The target is an SIS domain-containing protein from Bacillus, possibly a single domain of it. The site combines a helical stretch with neighbouring loops and strands, and the binder is an antibody Fv.

Target sequence: MLAKFFERTQKKKFISKLKDAATIISKTETVIFIGIGSSGTFAEYGARYFSSLGEFSMYIKDWFMPIHADLKNSITIALSVSGENSITMSHIQKLKEKGSKILSITNNEQSTIAKISDFNISYYVTEEFF

Starting design: VH: QVQLQQSGAELVKPGASVKLSCKASGYTFTGYYMHWVKQRPGQGLEWIGEIRPGRGKTNYNQIFEGKATLTVDKSSTTAYLQLSSLTSEDSAVYYCARADPFLGDFEYWGQGTSVTVSS VL: DIVMTQSPSSLTVTAGEKVTMTCKSSQSLLFSLLNKDLLTWYQQIPGQPPKLLIYWASYRYSGVPDRFTGSGSGTDFTLTISSVQAEDLAVYYCQNSSPSLVTFGVGTKLELK

Co-folded model of the target and the binder:
């Protein structure tokens, strides 16, 4: 009973964040995806999916090349399950310096990546305490 | 220094169209949304719509669909508001305003362009 | 559509007095992604375009005097001027600054005796 109530509340909050994110993304000129390892695989898929919808979207894999563009009209979707990947943190910093807004997707809203992001969506494994 | 310089006052006839300009300077034109706001004499503010100068993506207040058309010229860093099928209800001051890139906080405003519709 | 309702429509006060004006939205202005209320206040001095005063319900824009305080959350918001000055003669507008739809209140006119 109590666990069902908290589960419904968390689902409504998560859905509300997804709707807000969709609205922000719909207003941007450019959608950038970043992530490492299996998060990198999902980031690459996300960039291809958004491109198939007609959005100007990219996944950044090669960080040797300097970023010259002004990214003030972009949103960066940073995928990190733990929210503690130091390589992803470094990439976030480079993109923020160019003016990109950071939307992180993590398993923990208290993670370092979540806290340094302009926006965060965190999903939780089922709350067992209930 | 961010500046939004709007075109001069317009006196126009009912049924005509008018195209107002907003010349932007002092910032990266394609990095911000341009908004347009209507204010009739002695009245409040009405949001017309927004345009992103990069790809020209627009979003209109529903009550201005069919009335207002927003465009940009990136080479001259100028935004335009075209008003069609003018009536006396269109007599107002029209402002351009630059918003924060993702949120609708209007940090910088043009000086306004007065449009008077008379026969 | 989110309707923004401001009250009172006008205020007449003596310089140095504290004034309070309210803004109500027909729906919550909470932007869940930021956990901030997307409510903005503008000052419009006669003959001038509006000027940004307060964003996110309570954050003063750069250069705005400390006497201006925004407060409230959800649907109920307040602008307070702790000690009104002569240059504060203006109309004050609240705005839903949501990325999806922008709407303004009708304004509160502040007059000095």
């Amino acid at each position: 009973m109590l666990a069902k109530f908290f589960e419904r509340t968390q689902k409504k909050k998560f859905i509300s964040k997804l709707k807000d994110a969709a609205t922000i993304i719909s207003k941007t000129e450019t959608v950038i995806f970043i992530g490492i390892g299996s998060s990198g695989t999902f980031a690459e898929y996300g960039a291809r999916y958004f491109s198939s919808l007609g959005e100007f979207s990219m996944y950044i894999k090669d960080w040797f090349m300097p970023i010259h563009a002004d990214l003030k009209n972009s949103i960066t979707i940073a995928l990190s399950v733990s929210g503690e990947n130091s390589i992803t943190m470094s990439h976030i910093q480079k993109l923020k310096e160019k003016g990109s807004k950071i939307l992180s997707i993590t398993n923990n809203e208290q993670s370092t990546i979540a806290k340094i992001s302009d926006f965060n969506i965190s999903y939780y494994v089922t709350e067992e305490f209930f | 220094q961010v500046q939004l310089q709007q075109s001069g006052a317009e006196l126009v006839k009912p049924g005509a169209s008018v195209k107002l300009s907003c010349k932007a300077s002092g910032y990266t034109f394609t990095g911000y949304y341009m908004h347009w706001v209507k204010q009739r004499p002695g009245q409040g503010l009405e949001w017309i719509g927004e345009i992103r100068p990069g790809r020209g993506k627009t979003n209109y207040n529903q009550i201005f669909e069919g009335k207002a058309t927003l465009t940009v010229d990136k080479s001259s860093t100028t935004a335009y508001l075209q008003l069609s099928s003018l009536t006396s209800e269109d007599s107002a001051v029209y402002y351009c305003a630059r918003a924060d890139p993702f949120l609708g906080d209007f940090e910088y405003w043009g000086q306004g362009t007065s449009v008077t519709v008379s026969s | 559509d989110i309707v923004m309702t401001q009250s009172p429509s006008s205020l007449t006060v003596t310089a140095g007095e504290k004034v309070t004006m309210t803004c109500k939205s027909s729906q919550s202005l909470l932007f869940s992604l930021l956990n901030k209320d997307l409510l903005t206040w503008y000052q419009q001095i006669p003959g001038q375009p509006p000027k940004l005063l307060i964003y996110w319900a309570s954050y003063r824009y750069s250069g705005v005097p400390d006497r201006f305080t925004g407060s409230g959350s959800g649907t109920d918001f307040t602008l307070t001027i702790s000690s009104v000055q002569a240059e504060d003669l203006a109309v004050y507008y609240c705005q839903n600054s949501s990325p999806s739809l922008v709407t303004f209140g009708v304004g509160t006119k502040l007059e000095l005796k």

All structures and binding outcomes here are computed predictions, and none comes from an assay. Heavy- and light-chain residues carry the prefixes H: and L:, target residues carry none, and numbering is sequential along each chain.

At the start, CDR-L1 and CDR-L3 lie along the target helix around D20, I24 and K27, while the heavy-chain loops also reach E29, K72, N73 and K101.

With H:G54->Y/L:S32->Y, the starting design is predicted to be outperformed as a binder. In CDR-H2, H:Y54 rests against E29, which glycine only grazed. In CDR-L1, L:Y32 gives up serine's hydrogen bond to S16 but stays against S16 and K17, keeping the backbone bond to D20. Added aromatic surface may explain the gain, though neither mutation is isolated. This mutant becomes the working design.

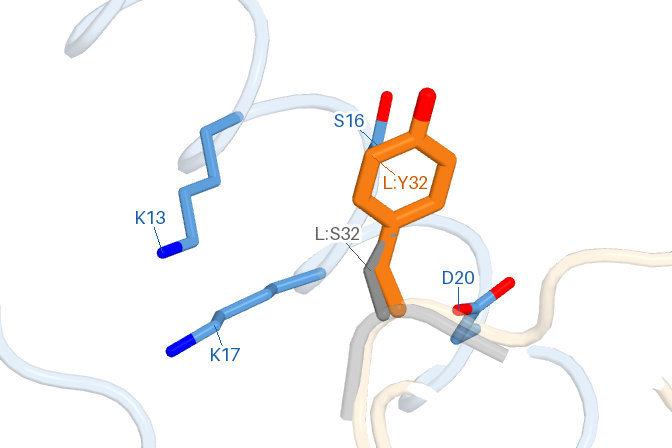
L:S32->Y beside K13, S16, K17 and D20, with the old side chain gray, the new one orange and target residues blue. Throughout, dashed lines are the polar contacts of just the one model drawn; the discussion ignores those that don't recur across predictions.

The takeaway for H:T30->F/H:Y32->F is that predicted binding holds steady. Position H:30 in CDR-H1 bonds to N73 through its backbone, which phenylalanine does as well as threonine. Neither ring at H:32 makes a lasting contact. The working design is unchanged.

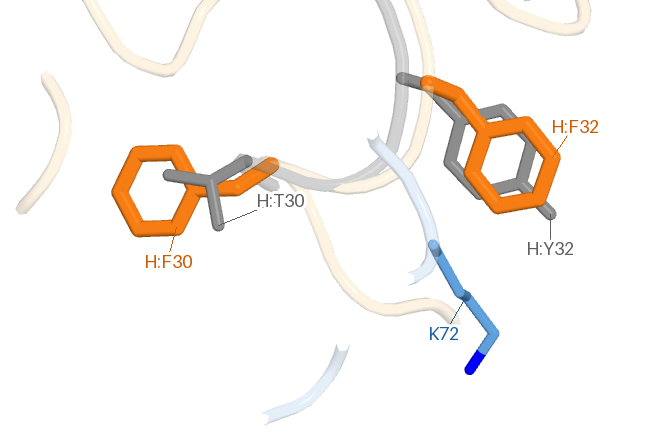
H:T30->F/H:Y32->F near K72.

For H:R52->W/H:Y54->R, the computed verdict is an equivalent binder. H:R52 bonded to the S26 backbone but sat near the like charge of K27, whereas tryptophan bonds to E29 and touches N73. H:R54 trades ring contact with E29 for salt bridges to E29 and D70, and H:T30 loses its bond to N73. Gains and losses may cancel, and neither mutation is kept.

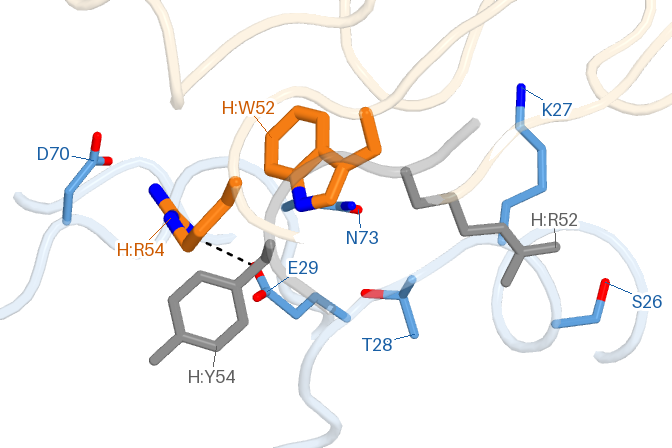
H:R52->W/H:Y54->R among S26, K27, T28, E29, D70 and N73.

If H:K57->H/L:S100->L goes ahead, the working design is expected to be matched. Neither residue at H:57 holds a steady contact here. In CDR-L3, leucine settles against T23, which serine only brushed, but this brings no evident gain and the pair is dropped.

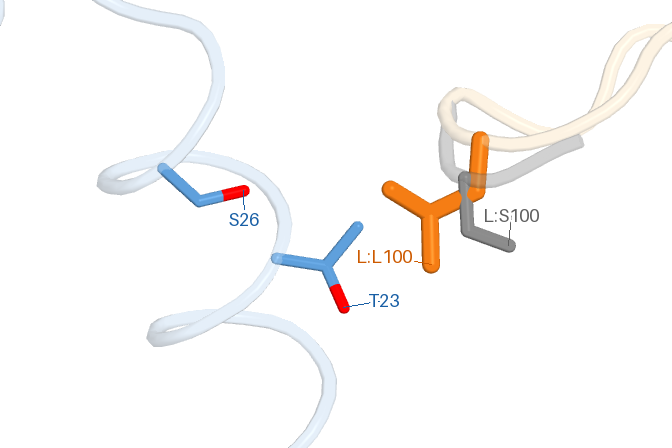
L:S100->L near T23 and S26.

With H:Y33->F/L:F31->L, predicted binding deteriorates. H:F33 still lies against K27 but lacks the hydroxyl that bonded to its backbone. L:L31 keeps phenylalanine's contact with D20 and loses I24. Either the missing polar anchor or the reduced hydrophobic cover could be responsible, and both original residues stay.

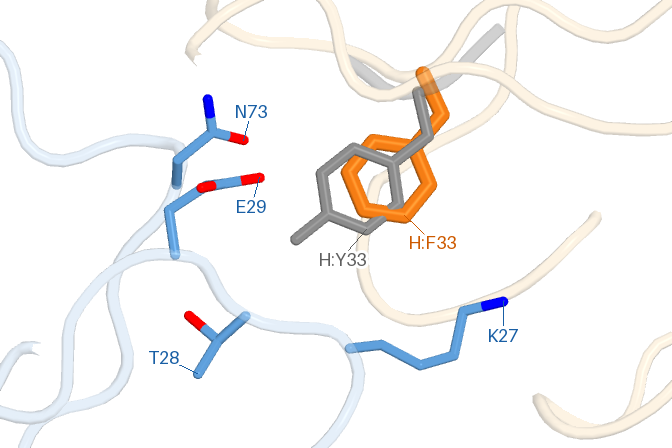
H:Y33->F near K27, T28, E29 and N73.

The L:Y32->L/L:P99->L mutant is modelled as an impaired binder. L:L32 retains the backbone bond to D20 but loses the ring's contacts with S16 and K17. L:L99 keeps proline's contacts with T23 and K27 and adds I24. Lost helix coverage or a less rigid CDR-L3 may outweigh that addition, and the mutant is set aside.

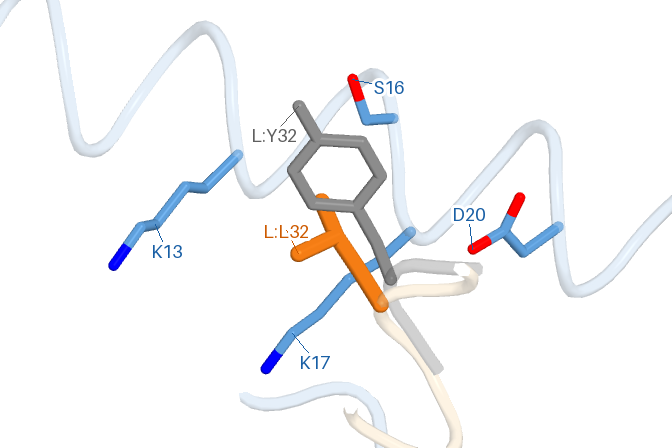
L:Y32->L beside K13, S16, K17 and D20.

If H:P101->E/H:F102->Y is adopted in CDR-H3, the working design is predicted to be surpassed. Proline hardly reached the target, while H:E101 forms salt bridges with K72 and K101. H:Y102 keeps phenylalanine's contacts with I24, T28 and K101 and adds K27, including a backbone hydrogen bond. Nearby, H:Y32 now bonds to K72, and H:R52 turns from K27 to N73. An acid plausibly suits this lysine-rich patch, though the credit belongs to the pair. Both mutations are carried forward.

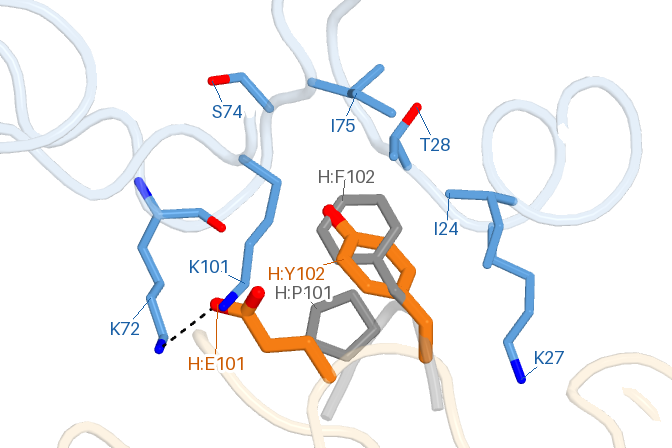
H:P101->E/H:F102->Y among I24, K27, T28, K72, S74, I75 and K101.

For H:D100->W/L:Y61->D, the takeaway is little change in predicted binding. Neither position, in CDR-H3 and CDR-L2 respectively, engages the target steadily before or after. H:Y102 exchanges T28 for F119 without apparent benefit, and the working design stands.

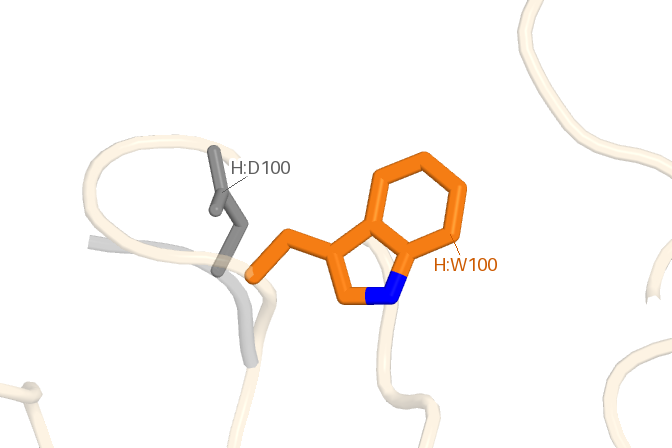
H:D100->W, with no target residue close enough to be drawn.

The verdict on H:K57->E/H:E101->P is weaker predicted binding. In the working design H:K57 bonds to the S26 backbone, and glutamate instead puts a negative charge near E29. Proline at H:101 removes the bridges to K72 and K101, and H:Y32 also lets go of K72. Repulsion and lost charge pairing are both plausible causes. The mutant is not kept.

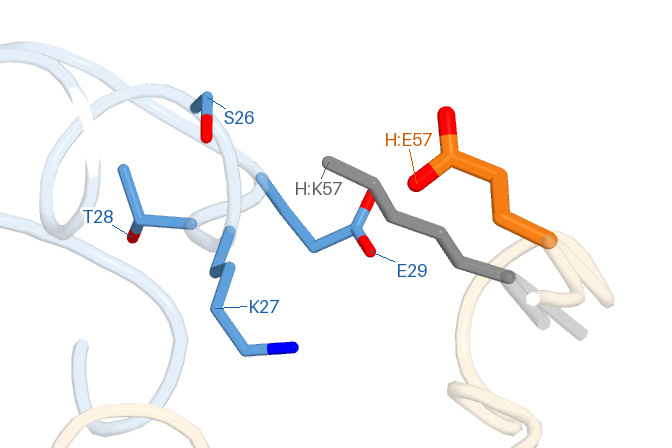
H:K57->E near S26, K27, T28 and E29.

If H:G31->F/L:L33->N goes ahead, the working design is expected to remain by far the better binder. H:F31 reaches D70, K72 and N73, where glycine made little contact, but H:Y32 loses K72. L:L33 sat against D20, A21, F119 and I121, with a backbone bond to D20; asparagine touches only K17 and F119. A polar amide probably suits this largely hydrophobic patch poorly, although bulk at H:31 may contribute. Both mutations are discarded.

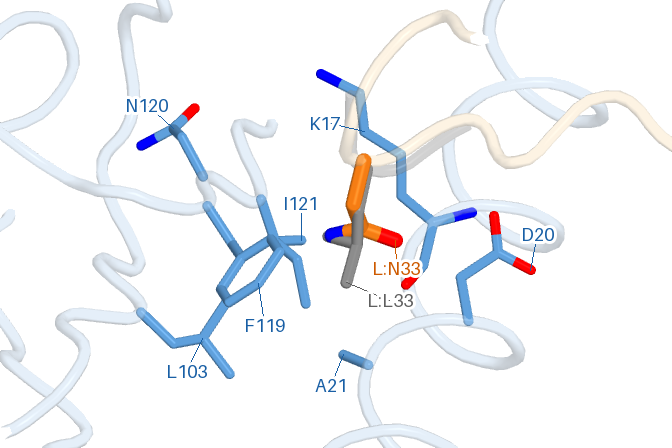
L:L33->N among K17, D20, A21, L103, F119, N120 and I121.

With H:E101->A/L:Y32->D, computed binding stays level. Alanine forfeits the bridges to K72 and K101. L:D32 loses the ring's contact with K17 and sits near the like charge of D20, but gains a salt bridge to K13 and a hydrogen bond to S16. Either the changes offset each other or the H:E101 bridges matter less than they appear to. The working design keeps its glutamate and tyrosine.

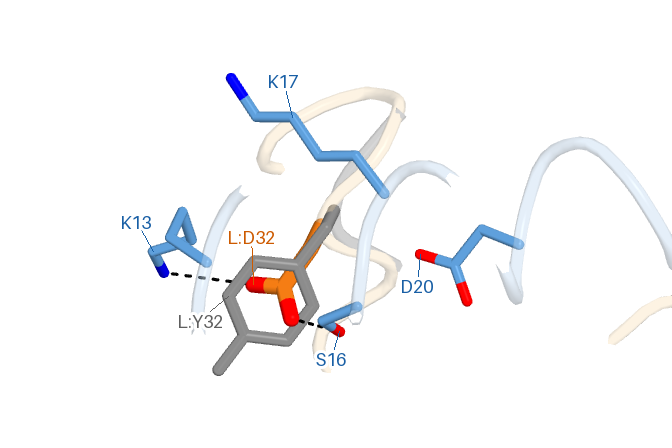
L:Y32->D beside K13, S16, K17 and D20.

The H:A99->G/L:S100->L mutant is modelled as an improved binder. L:L100 lies against both T23 and K27, where serine only skimmed T23, while L:P99 gives up I24 and K27. H:99 has no steady contact either way, though H:T30 regains its bond to N73. The same leucine gave no gain alongside H:K57->H, so its value may depend on the remodelled CDR-H3, or glycine may help by letting that loop adjust. This becomes the working design.

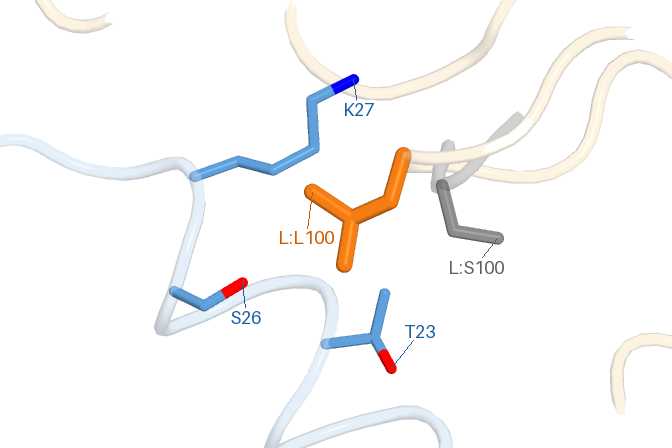
L:S100->L near T23, S26 and K27.

If H:G31->A/H:D105->Y is introduced, the working design is predicted to be equalled. Alanine firms up glycine's faint contact with K72, and H:T28 bonds to that lysine, but H:E101 loses its bridge to it. H:105, in CDR-H3, makes no lasting contact as either residue. The contacts around K72 seem interchangeable, and neither mutation is retained.

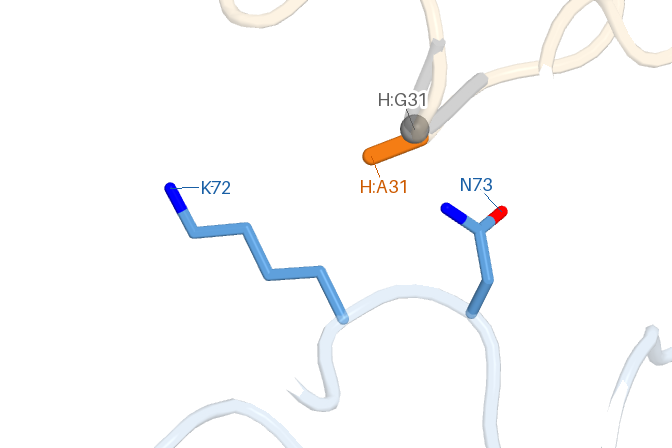
H:G31->A near K72 and N73.

With H:G31->Q/L:L33->K, predicted binding deteriorates sharply. No reliable bound arrangement emerges, so the new contacts cannot be described. Lysine replaces the leucine that covered A21, F119 and I121, and burying a charge there would be costly. However, both L:33 mutants also place a large residue at H:31, so the cause is not isolated. The working design stands.

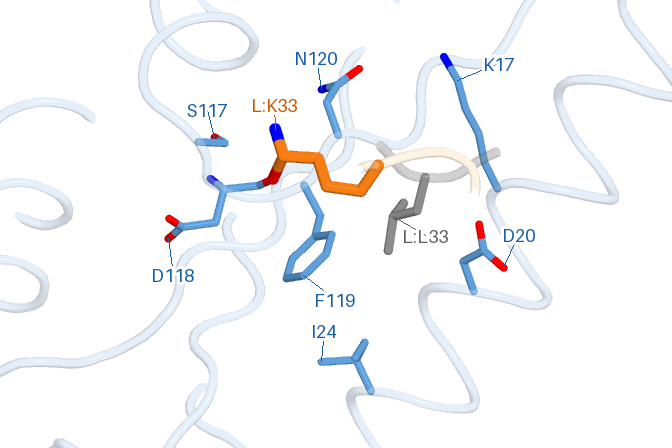
L:L33->K near K17, D20, I24, S117, D118, F119 and N120.

The best design overall carries H:G54->Y/H:A99->G/H:P101->E/H:F102->Y/L:S32->Y/L:S100->L. It is predicted to bind far better than the start, with moderate confidence in the modelled interface.

Final design: VH: QVQLQQSGAELVKPGASVKLSCKASGYTFTGYYMHWVKQRPGQGLEWIGEIRPYRGKTNYNQIFEGKATLTVDKSSTTAYLQLSSLTSEDSAVYYCARGDEYLGDFEYWGQGTSVTVSS VL: DIVMTQSPSSLTVTAGEKVTMTCKSSQSLLFYLLNKDLLTWYQQIPGQPPKLLIYWASYRYSGVPDRFTGSGSGTDFTLTISSVQAEDLAVYYCQNSSPLLVTFGVGTKLELK

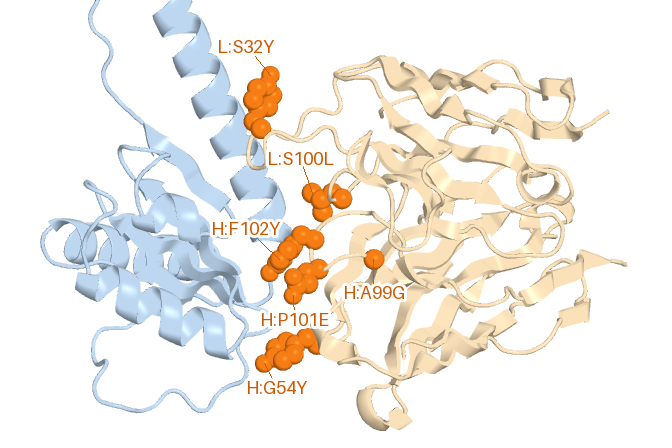
The whole final complex, with the target pale blue, the binder pale orange and side chains that differ from the start as orange spheres.

The predictions favor hydrophobic cover along the target helix with polar anchors around it, although every mutation was assessed as part of a pair. They favor leucine at L:33 against A21, F119 and I121, aromatic rings at L:31 and H:102 over I24, and proline and leucine at L:99 and L:100 beside T23. K27 is a hub, met by the H:Y33 hydroxyl, the H:E50 carboxylate and the H:Y102 backbone. L:32 suits a residue that engages the K13 to K17 stretch, such as tyrosine or possibly aspartate. CDR-H2 suits aromatic or basic residues around E29, while glutamate at H:101 complements K72 and K101 without appearing indispensable.

The same predictions argue against polar or charged residues at L:33, large ones at H:31 and an acid at H:57. They also discourage removing the H:Y33 hydroxyl or replacing L:F31, L:Y32 or L:P99 with leucine. Added bulk at H:30, H:100 or H:105, where the side chains make no steady contact, shows no predicted benefit.